An aspartate sits on a loop of the DUF6894 domain-containing protein from Hyphomicrobiales, a charged group beside an oily patch where a strand meets a helix. That surface is our target, and the binder is a nanobody.

Target sequence: MKRYYFDLYNGDGLVSDENGQLFESPEQARAEAIRILHDIARDEMPDRDLVKITLKMRDTGGTQVLEASLTLNAAWTA

Starting nanobody: QVQLQESGGGLVQSGGSLRLSCAASRNIFSLYYVGWYRQAPGNQRELVASIMGRSYISYVDSVKGRFTISRDIAENTVYLQMNSLNPEDTAVYYCKGQKLGSDGVDDYWGKGTQVTVSS

The two are predicted to dock like this:
Amino acid sequence: MKRYYFDLYNGDGLVSDENGQLFESPEQARAEAIRILHDIARDEMPDRDLVKITLKMRDTGGTQVLEASLTLNAAWTA
Amino acid sequence: QVQLQESGGGLVQSGGSLRLSCAASRNIFSLYYVGWYRQAPGNQRELVASIMGRSYISYVDSVKGRFTISRDIAENTVYLQMNSLNPEDTAVYYCKGQKLGSDGVDDYWGKGTQVTVSS
């Protein structure tokens, strides 16, 4: 079991994960990172034409070991 | 600036239970991060429990197994069920919410609710 932390970025804004969670494997932690990002996008996707939200996974030493992003880009063509 | 409103605090005997609620104003439908923090006199405010998104939940070790955070997205309300309370849990409890802004993250804090656990 290893502890991983998930930090959420929107531009310069940051939500830090202070306590983290224990996972059986880095693959399980990665799956959780994707799920978190997907849930936030479903519930919180801003009503603007260009959005990028990024989730960064850190180990206990503070090293970033994964980065996942979702980008929405919408534009009127007429 | 939006305010969060805590409720459910009070005086309870050791071993008892309380349920705290944190509700946002009616113009915010969801907060993607909500954390419960507590501050005893003379101490720094400490994170107790948090929820990110729908199901990413964490607790400080001292409350694991006793406290449960939960979220009602439709009501834009987060709860903290506190069981097996002891006098060391006495503090003002605050909720903090974070929401995606235009470019950044907007923070919201409640005014706090007192929890007092008598021996």

All structures and outcomes here are computed rather than measured, so real binding may differ. Numbering runs sequentially along each chain, not by an antibody scheme. Each step mutates the parent, the best design so far.

The short version for L31V with I57Y: likely no change in binding, so the parent stays. V31 in CDR1 only grazes the target's E44. Position 57 in CDR2 hydrogen bonds to target Q21 through its backbone, which either side chain allows.

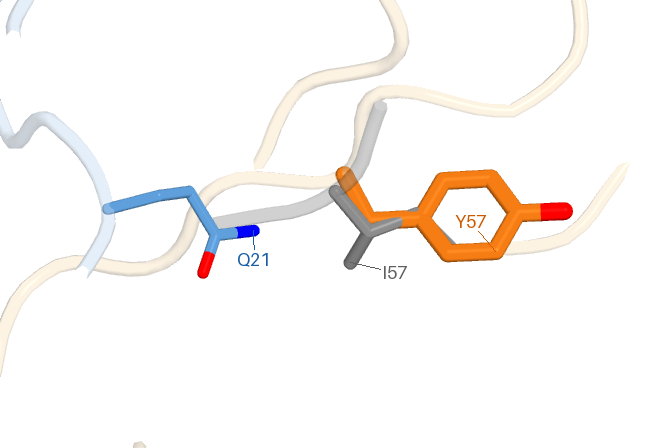
I57Y beside target Q21, with the old side chain gray, the new one orange and the target blue. Here and below, any dashes link polar atoms that lie close in one sampled model; the text follows the consensus of the predictions, so the two can differ.

Consider Y32W with Y56E. Predicted affinity falls far below the parent's, and no reliable pose emerges. The parent's Y32 rests against target L8, V15, I40 and E44, while Y56 nestles among target F6, Q21, E32 and I36 and hydrogen bonds to the loop aspartate, D17. Those acids may repel a glutamate, though either mutation could be responsible.

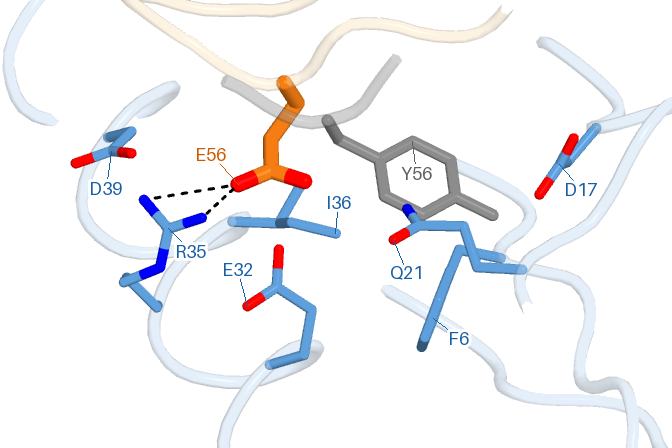
Y56E among target F6, D17, E32 and I36.

The modeled complex suggests that R54Y with Y56R greatly loosens binding. The binder can no longer be placed with confidence. The pair removes both R54's salt bridge to target D43 and the ring at 56, so their costs can't be separated.

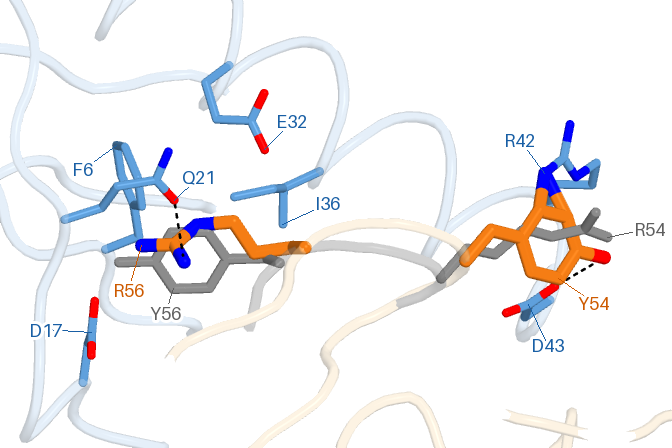
R54Y and Y56R with target F6, D17, R42 and D43.

When G53A is applied, binding should strengthen, and this becomes the parent. The CDR2 glycine hardly reaches target I40, whereas alanine settles against D39 on the target's helix. Its methyl group plausibly fills a small gap. Neighbors shift too: Y32 gains target I36, while M52 trades that residue for target D17.

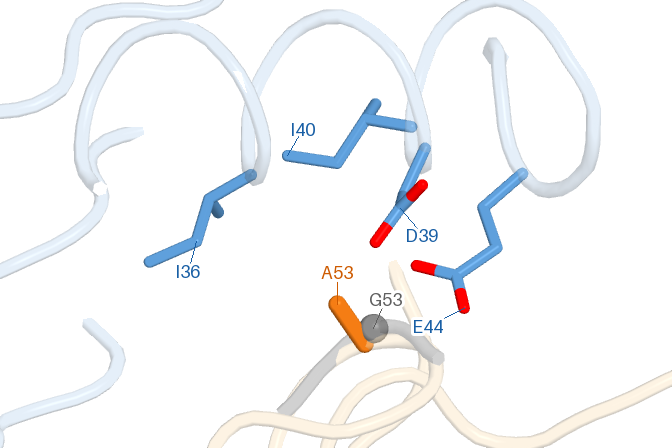
G53A near target I36, D39 and I40.

For the R54Y and S102T variant, we'd expect binding far weaker than the parent's. In CDR3, T102 preserves serine's contacts with target R48. Y54 hydrogen bonds to target D43 but gives up the salt bridge and the packing against target D39 and R42, making it the likelier culprit.

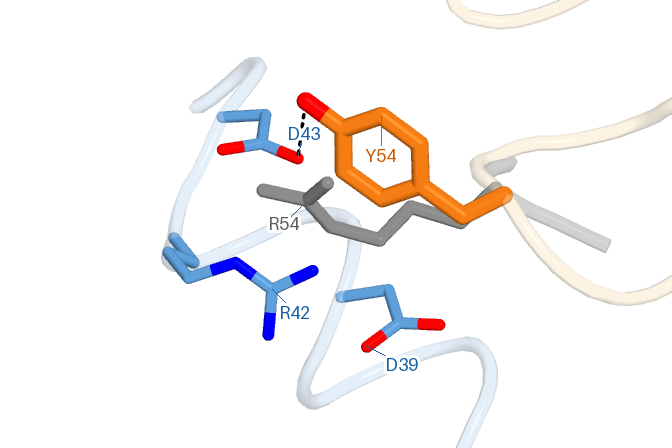
R54Y facing target D39, R42 and D43.

The short version for Y56N with S102Q: likely much worse binding. N56 merely brushes target F6 and Q21, and is probably too short to fill the tyrosine's place or reach target D17. Q102 retains the backbone bond to target R48 but stops packing there.

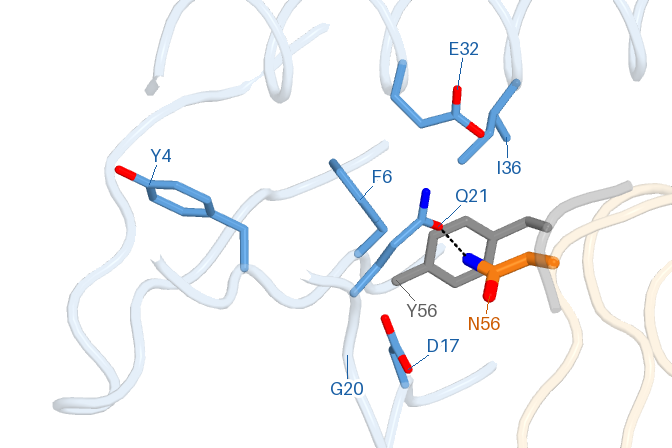
Y56N with target F6, D17, Q21 and I36.

Consider Y32W with S102L. Relative to the parent, predicted affinity is lowered. Of the broad patch that Y32 covers, tryptophan holds only target I40, suggesting a poor fit for the larger ring. L102 also loses the backbone bond to target R48, so both may contribute.

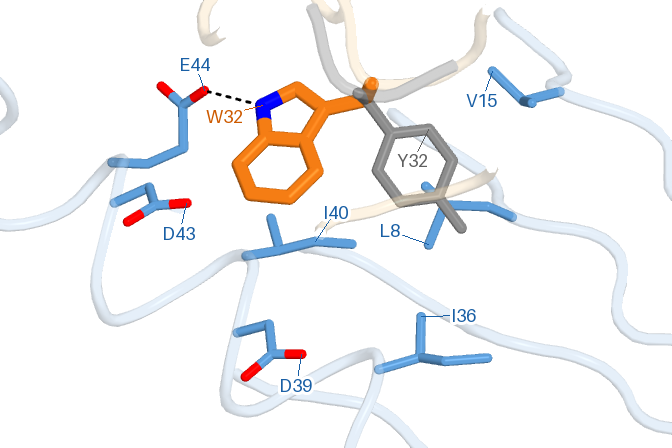
Y32W near target L8, V15, I40 and E44.

The modeled complex suggests that Y56W alone sharply loosens binding. No dependable pose remains, so aromatic character is evidently not enough. Tryptophan is bulkier and lacks tyrosine's hydroxyl, which may spoil both the fit and the bond to target D17.

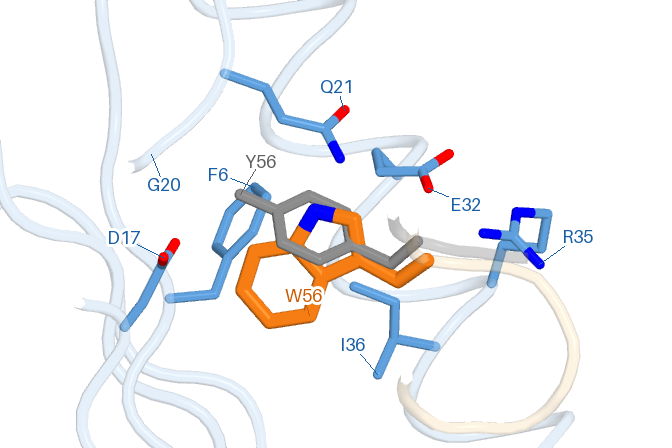
Y56W among target F6, D17, Q21 and I36.

When V105R is applied, binding should weaken greatly. This CDR3 valine lies against target G13 and V15, and arginine keeps only G13. A long, charged side chain seems a poor substitute on this small nonpolar patch. Contacts also rearrange as far away as CDR2.

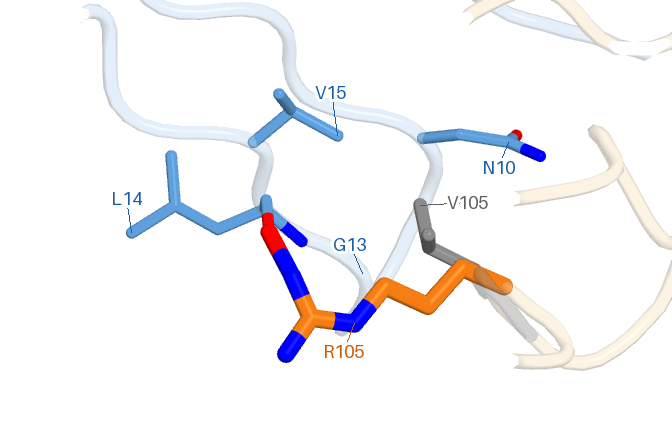
V105R beside target G13, L14 and V15.

For the Y32F and Y56I variant, we'd expect much weaker binding than the parent's. The pose is too uncertain to read contacts from. Both hydroxyls are gone, along with the ring at 56, and the earlier steps make that position the stronger suspect.

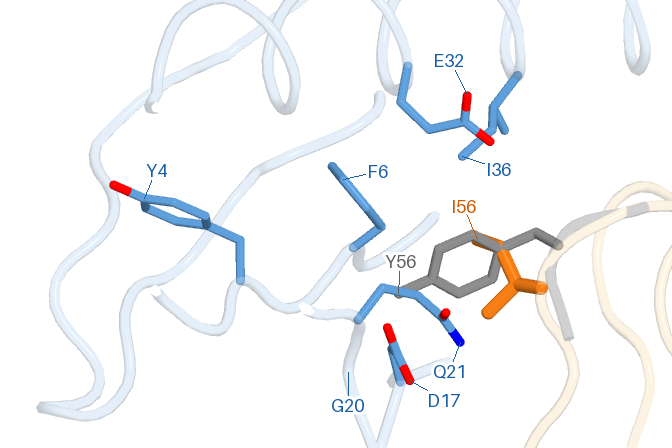
Y56I with target F6, D17, E32 and I36.

The short version for I57F: likely worse binding. Position 57 goes from a faint touch on target Q21 to a backbone hydrogen bond, while M52 slips off target D17. These contacts don't clearly explain the decline.

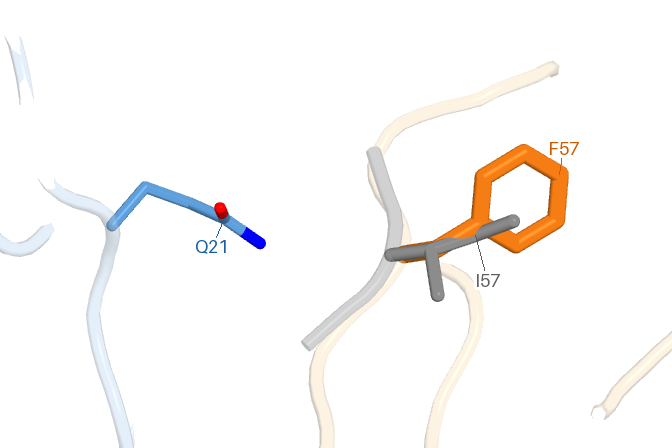
I57F next to target Q21.

Consider I57T with V105T. Modeled affinity drops below the parent's. T57 makes the backbone bond to target Q21, but T105 leaves target V15 and only skims D12 and G13. Threonine is shaped like valine, so its polarity may be the problem, though the pair doesn't isolate it.

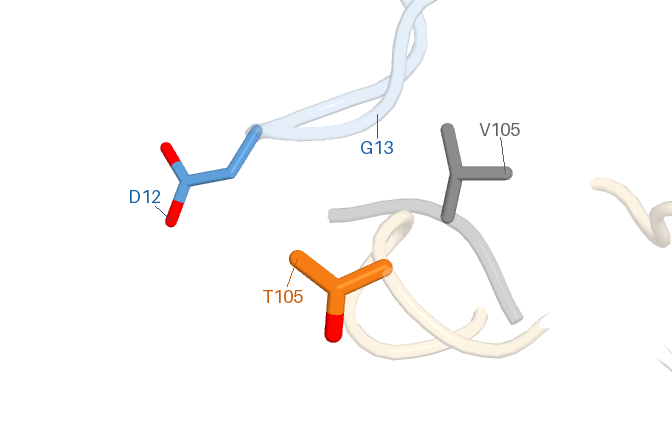
V105T near target D12 and G13, with the old binder overlaid on the new pose.

The modeled complex suggests that S102D loosens binding. An aspartate near target R48 might promise a salt bridge, yet it hardly meets the arginine, and serine's packing and backbone bond disappear. The binder's D103 also ends up near target D12, where like charges may repel.

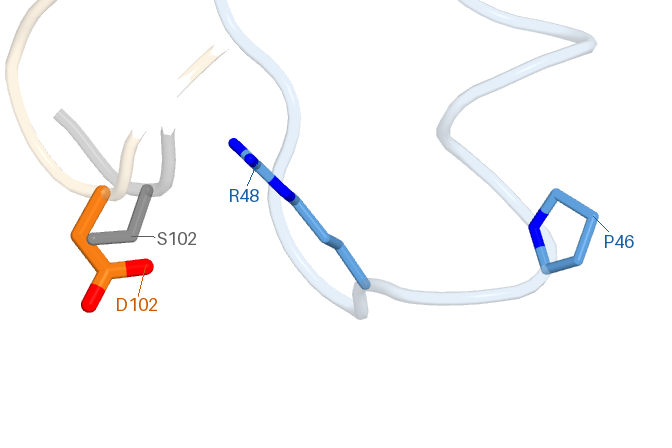
S102D beside target P46 and R48.

When Y32L and G104D are applied, binding should strengthen, and both pass into the new parent. L32 touches less than tyrosine does but keeps target L8 and I40, natural partners for a leucine. D104 preserves the backbone bonds to target N10, and neighboring D103 gains one to target D12. Either mutation could supply the gain.

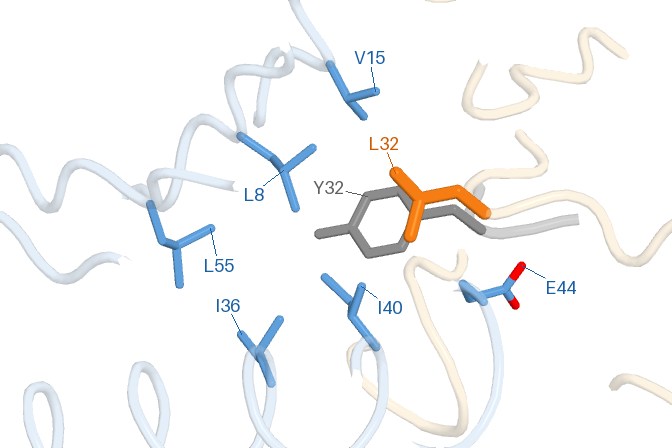
Y32L among target L8, V15, I36 and I40.

For the Y59F variant, we'd expect binding on par with the parent's, so it isn't kept. Either ring makes only glancing contact with target N19, which suggests the hydroxyl has little to do.

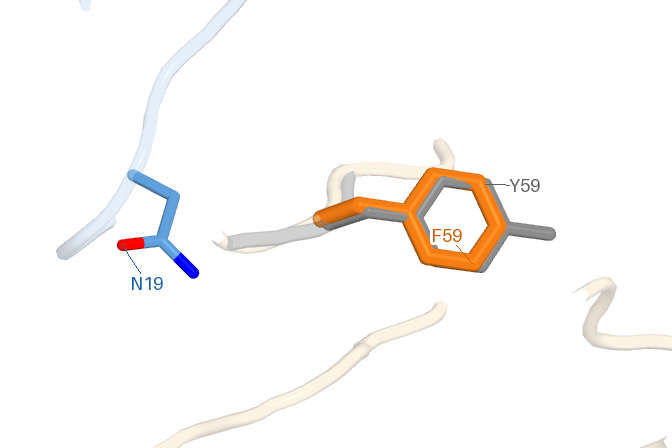
Y59F beside target N19.

The short version for Y33F with D104G: likely better binding, and this becomes the parent. F33 still leans on target V15. The restored glycine keeps the backbone bonds to target N10, so these need no aspartate. D103 loses its bond to target D12, while L47 and S58 gain hydrogen bonds to target N19 and G20, respectively. That reseating may explain the benefit, but neither mutation is tested alone.

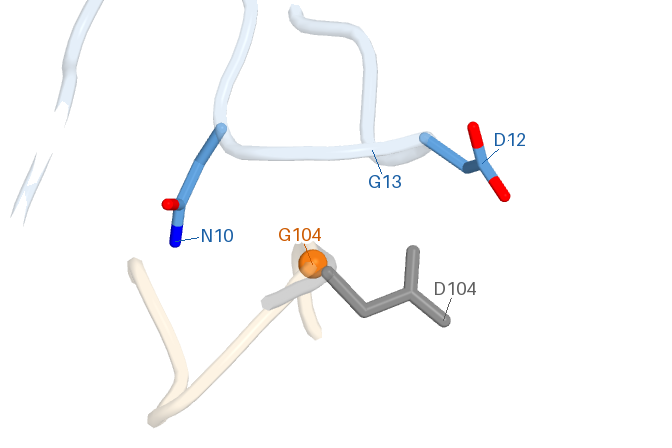
D104G with target N10, D12 and G13.

Consider L32T with F33L. Relative to the parent, computed affinity is lowered. L33 maintains contact with target V15, but T32 abandons target L8 and I40 to hydrogen bond with E44. The polar bond probably doesn't repay the lost hydrophobic packing, although losing the ring at 33 may also matter.

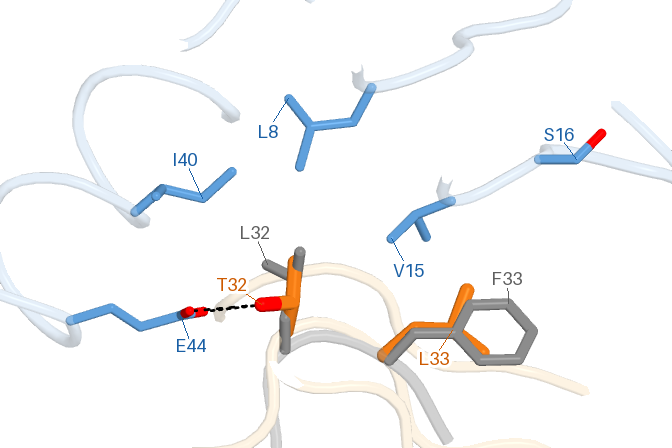
L32T and F33L near target L8, V15, I40 and E44.

The modeled complex suggests that S30Q with S55D leaves binding about the same, and the parent stands. Q30 loses serine's hydrogen bond to target E44. D55 gains a salt bridge to target R35 but sits near the like charge of target D39, so gains and losses may cancel.

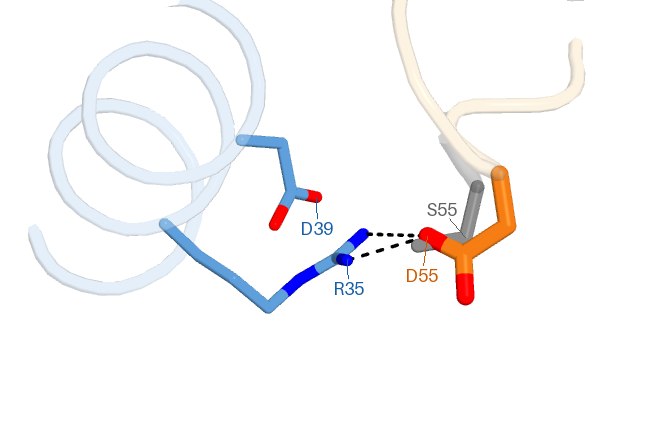
S55D with target R35 and D39.

When L31D and Y56F are applied, binding should weaken greatly. F56 keeps the packing against target F6, Q21, E32 and I36 but loses D17, hydrogen bond included. That points to the hydroxyl, although D31 also brings a negative charge near target E44, and the binder's Y37 loses its bond to target E18.

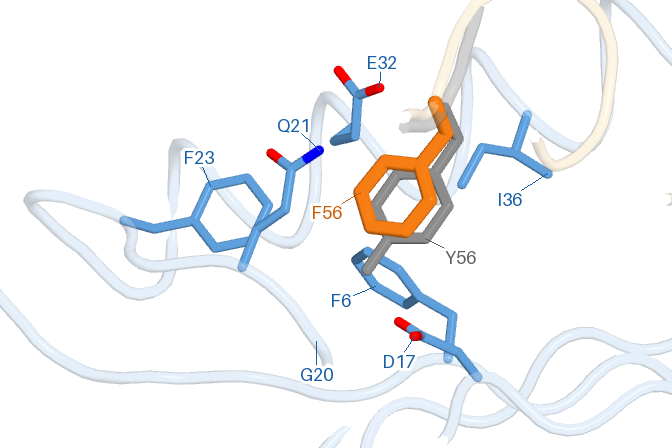
Y56F among target F6, D17, Q21, E32 and I36.

The best design overall carries Y32L, Y33F and G53A. It has a confidently modeled interface and is predicted to bind far better than the starting nanobody.

Final sequence: QVQLQESGGGLVQSGGSLRLSCAASRNIFSLLFVGWYRQAPGNQRELVASIMARSYISYVDSVKGRFTISRDIAENTVYLQMNSLNPEDTAVYYCKGQKLGSDGVDDYWGKGTQVTVSS

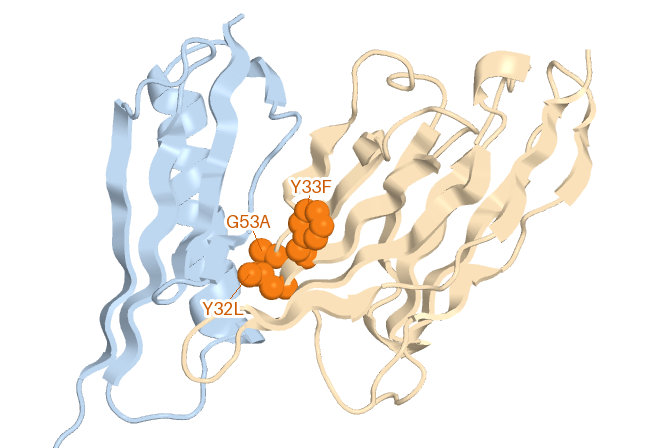
The final complex, with the target pale blue, the binder pale orange and side chains that differ from the start as orange spheres.

So what does this target want? In CDR2, the predictions favor tyrosine at 56, with its ring against target F6 and I36 and a hydrogen bond to D17. Every variant that replaces it fares far worse. They also favor alanine at 53 and, less directly, arginine at 54 for its salt bridge to target D43.

In CDR1, the favored combination is hydrophobic: leucine at 32 against target L8 and I40, and phenylalanine at 33 on target V15. CDR3 does best with compact side chains, including serine at 102 beside target R48 and valine at 105 on target G13 and V15, while its backbone bonds to target N10.

The predictions argue against arginine at 105, aspartate at 102 and phenylalanine at 57, and paired mutations cast doubt on tryptophan or threonine at 32. Although the site is rich in charged residues, adding a charge is no dependable route to tighter modeled binding. The favored design makes modest nonpolar adjustments and leaves the binder's R54 and Y56 in place.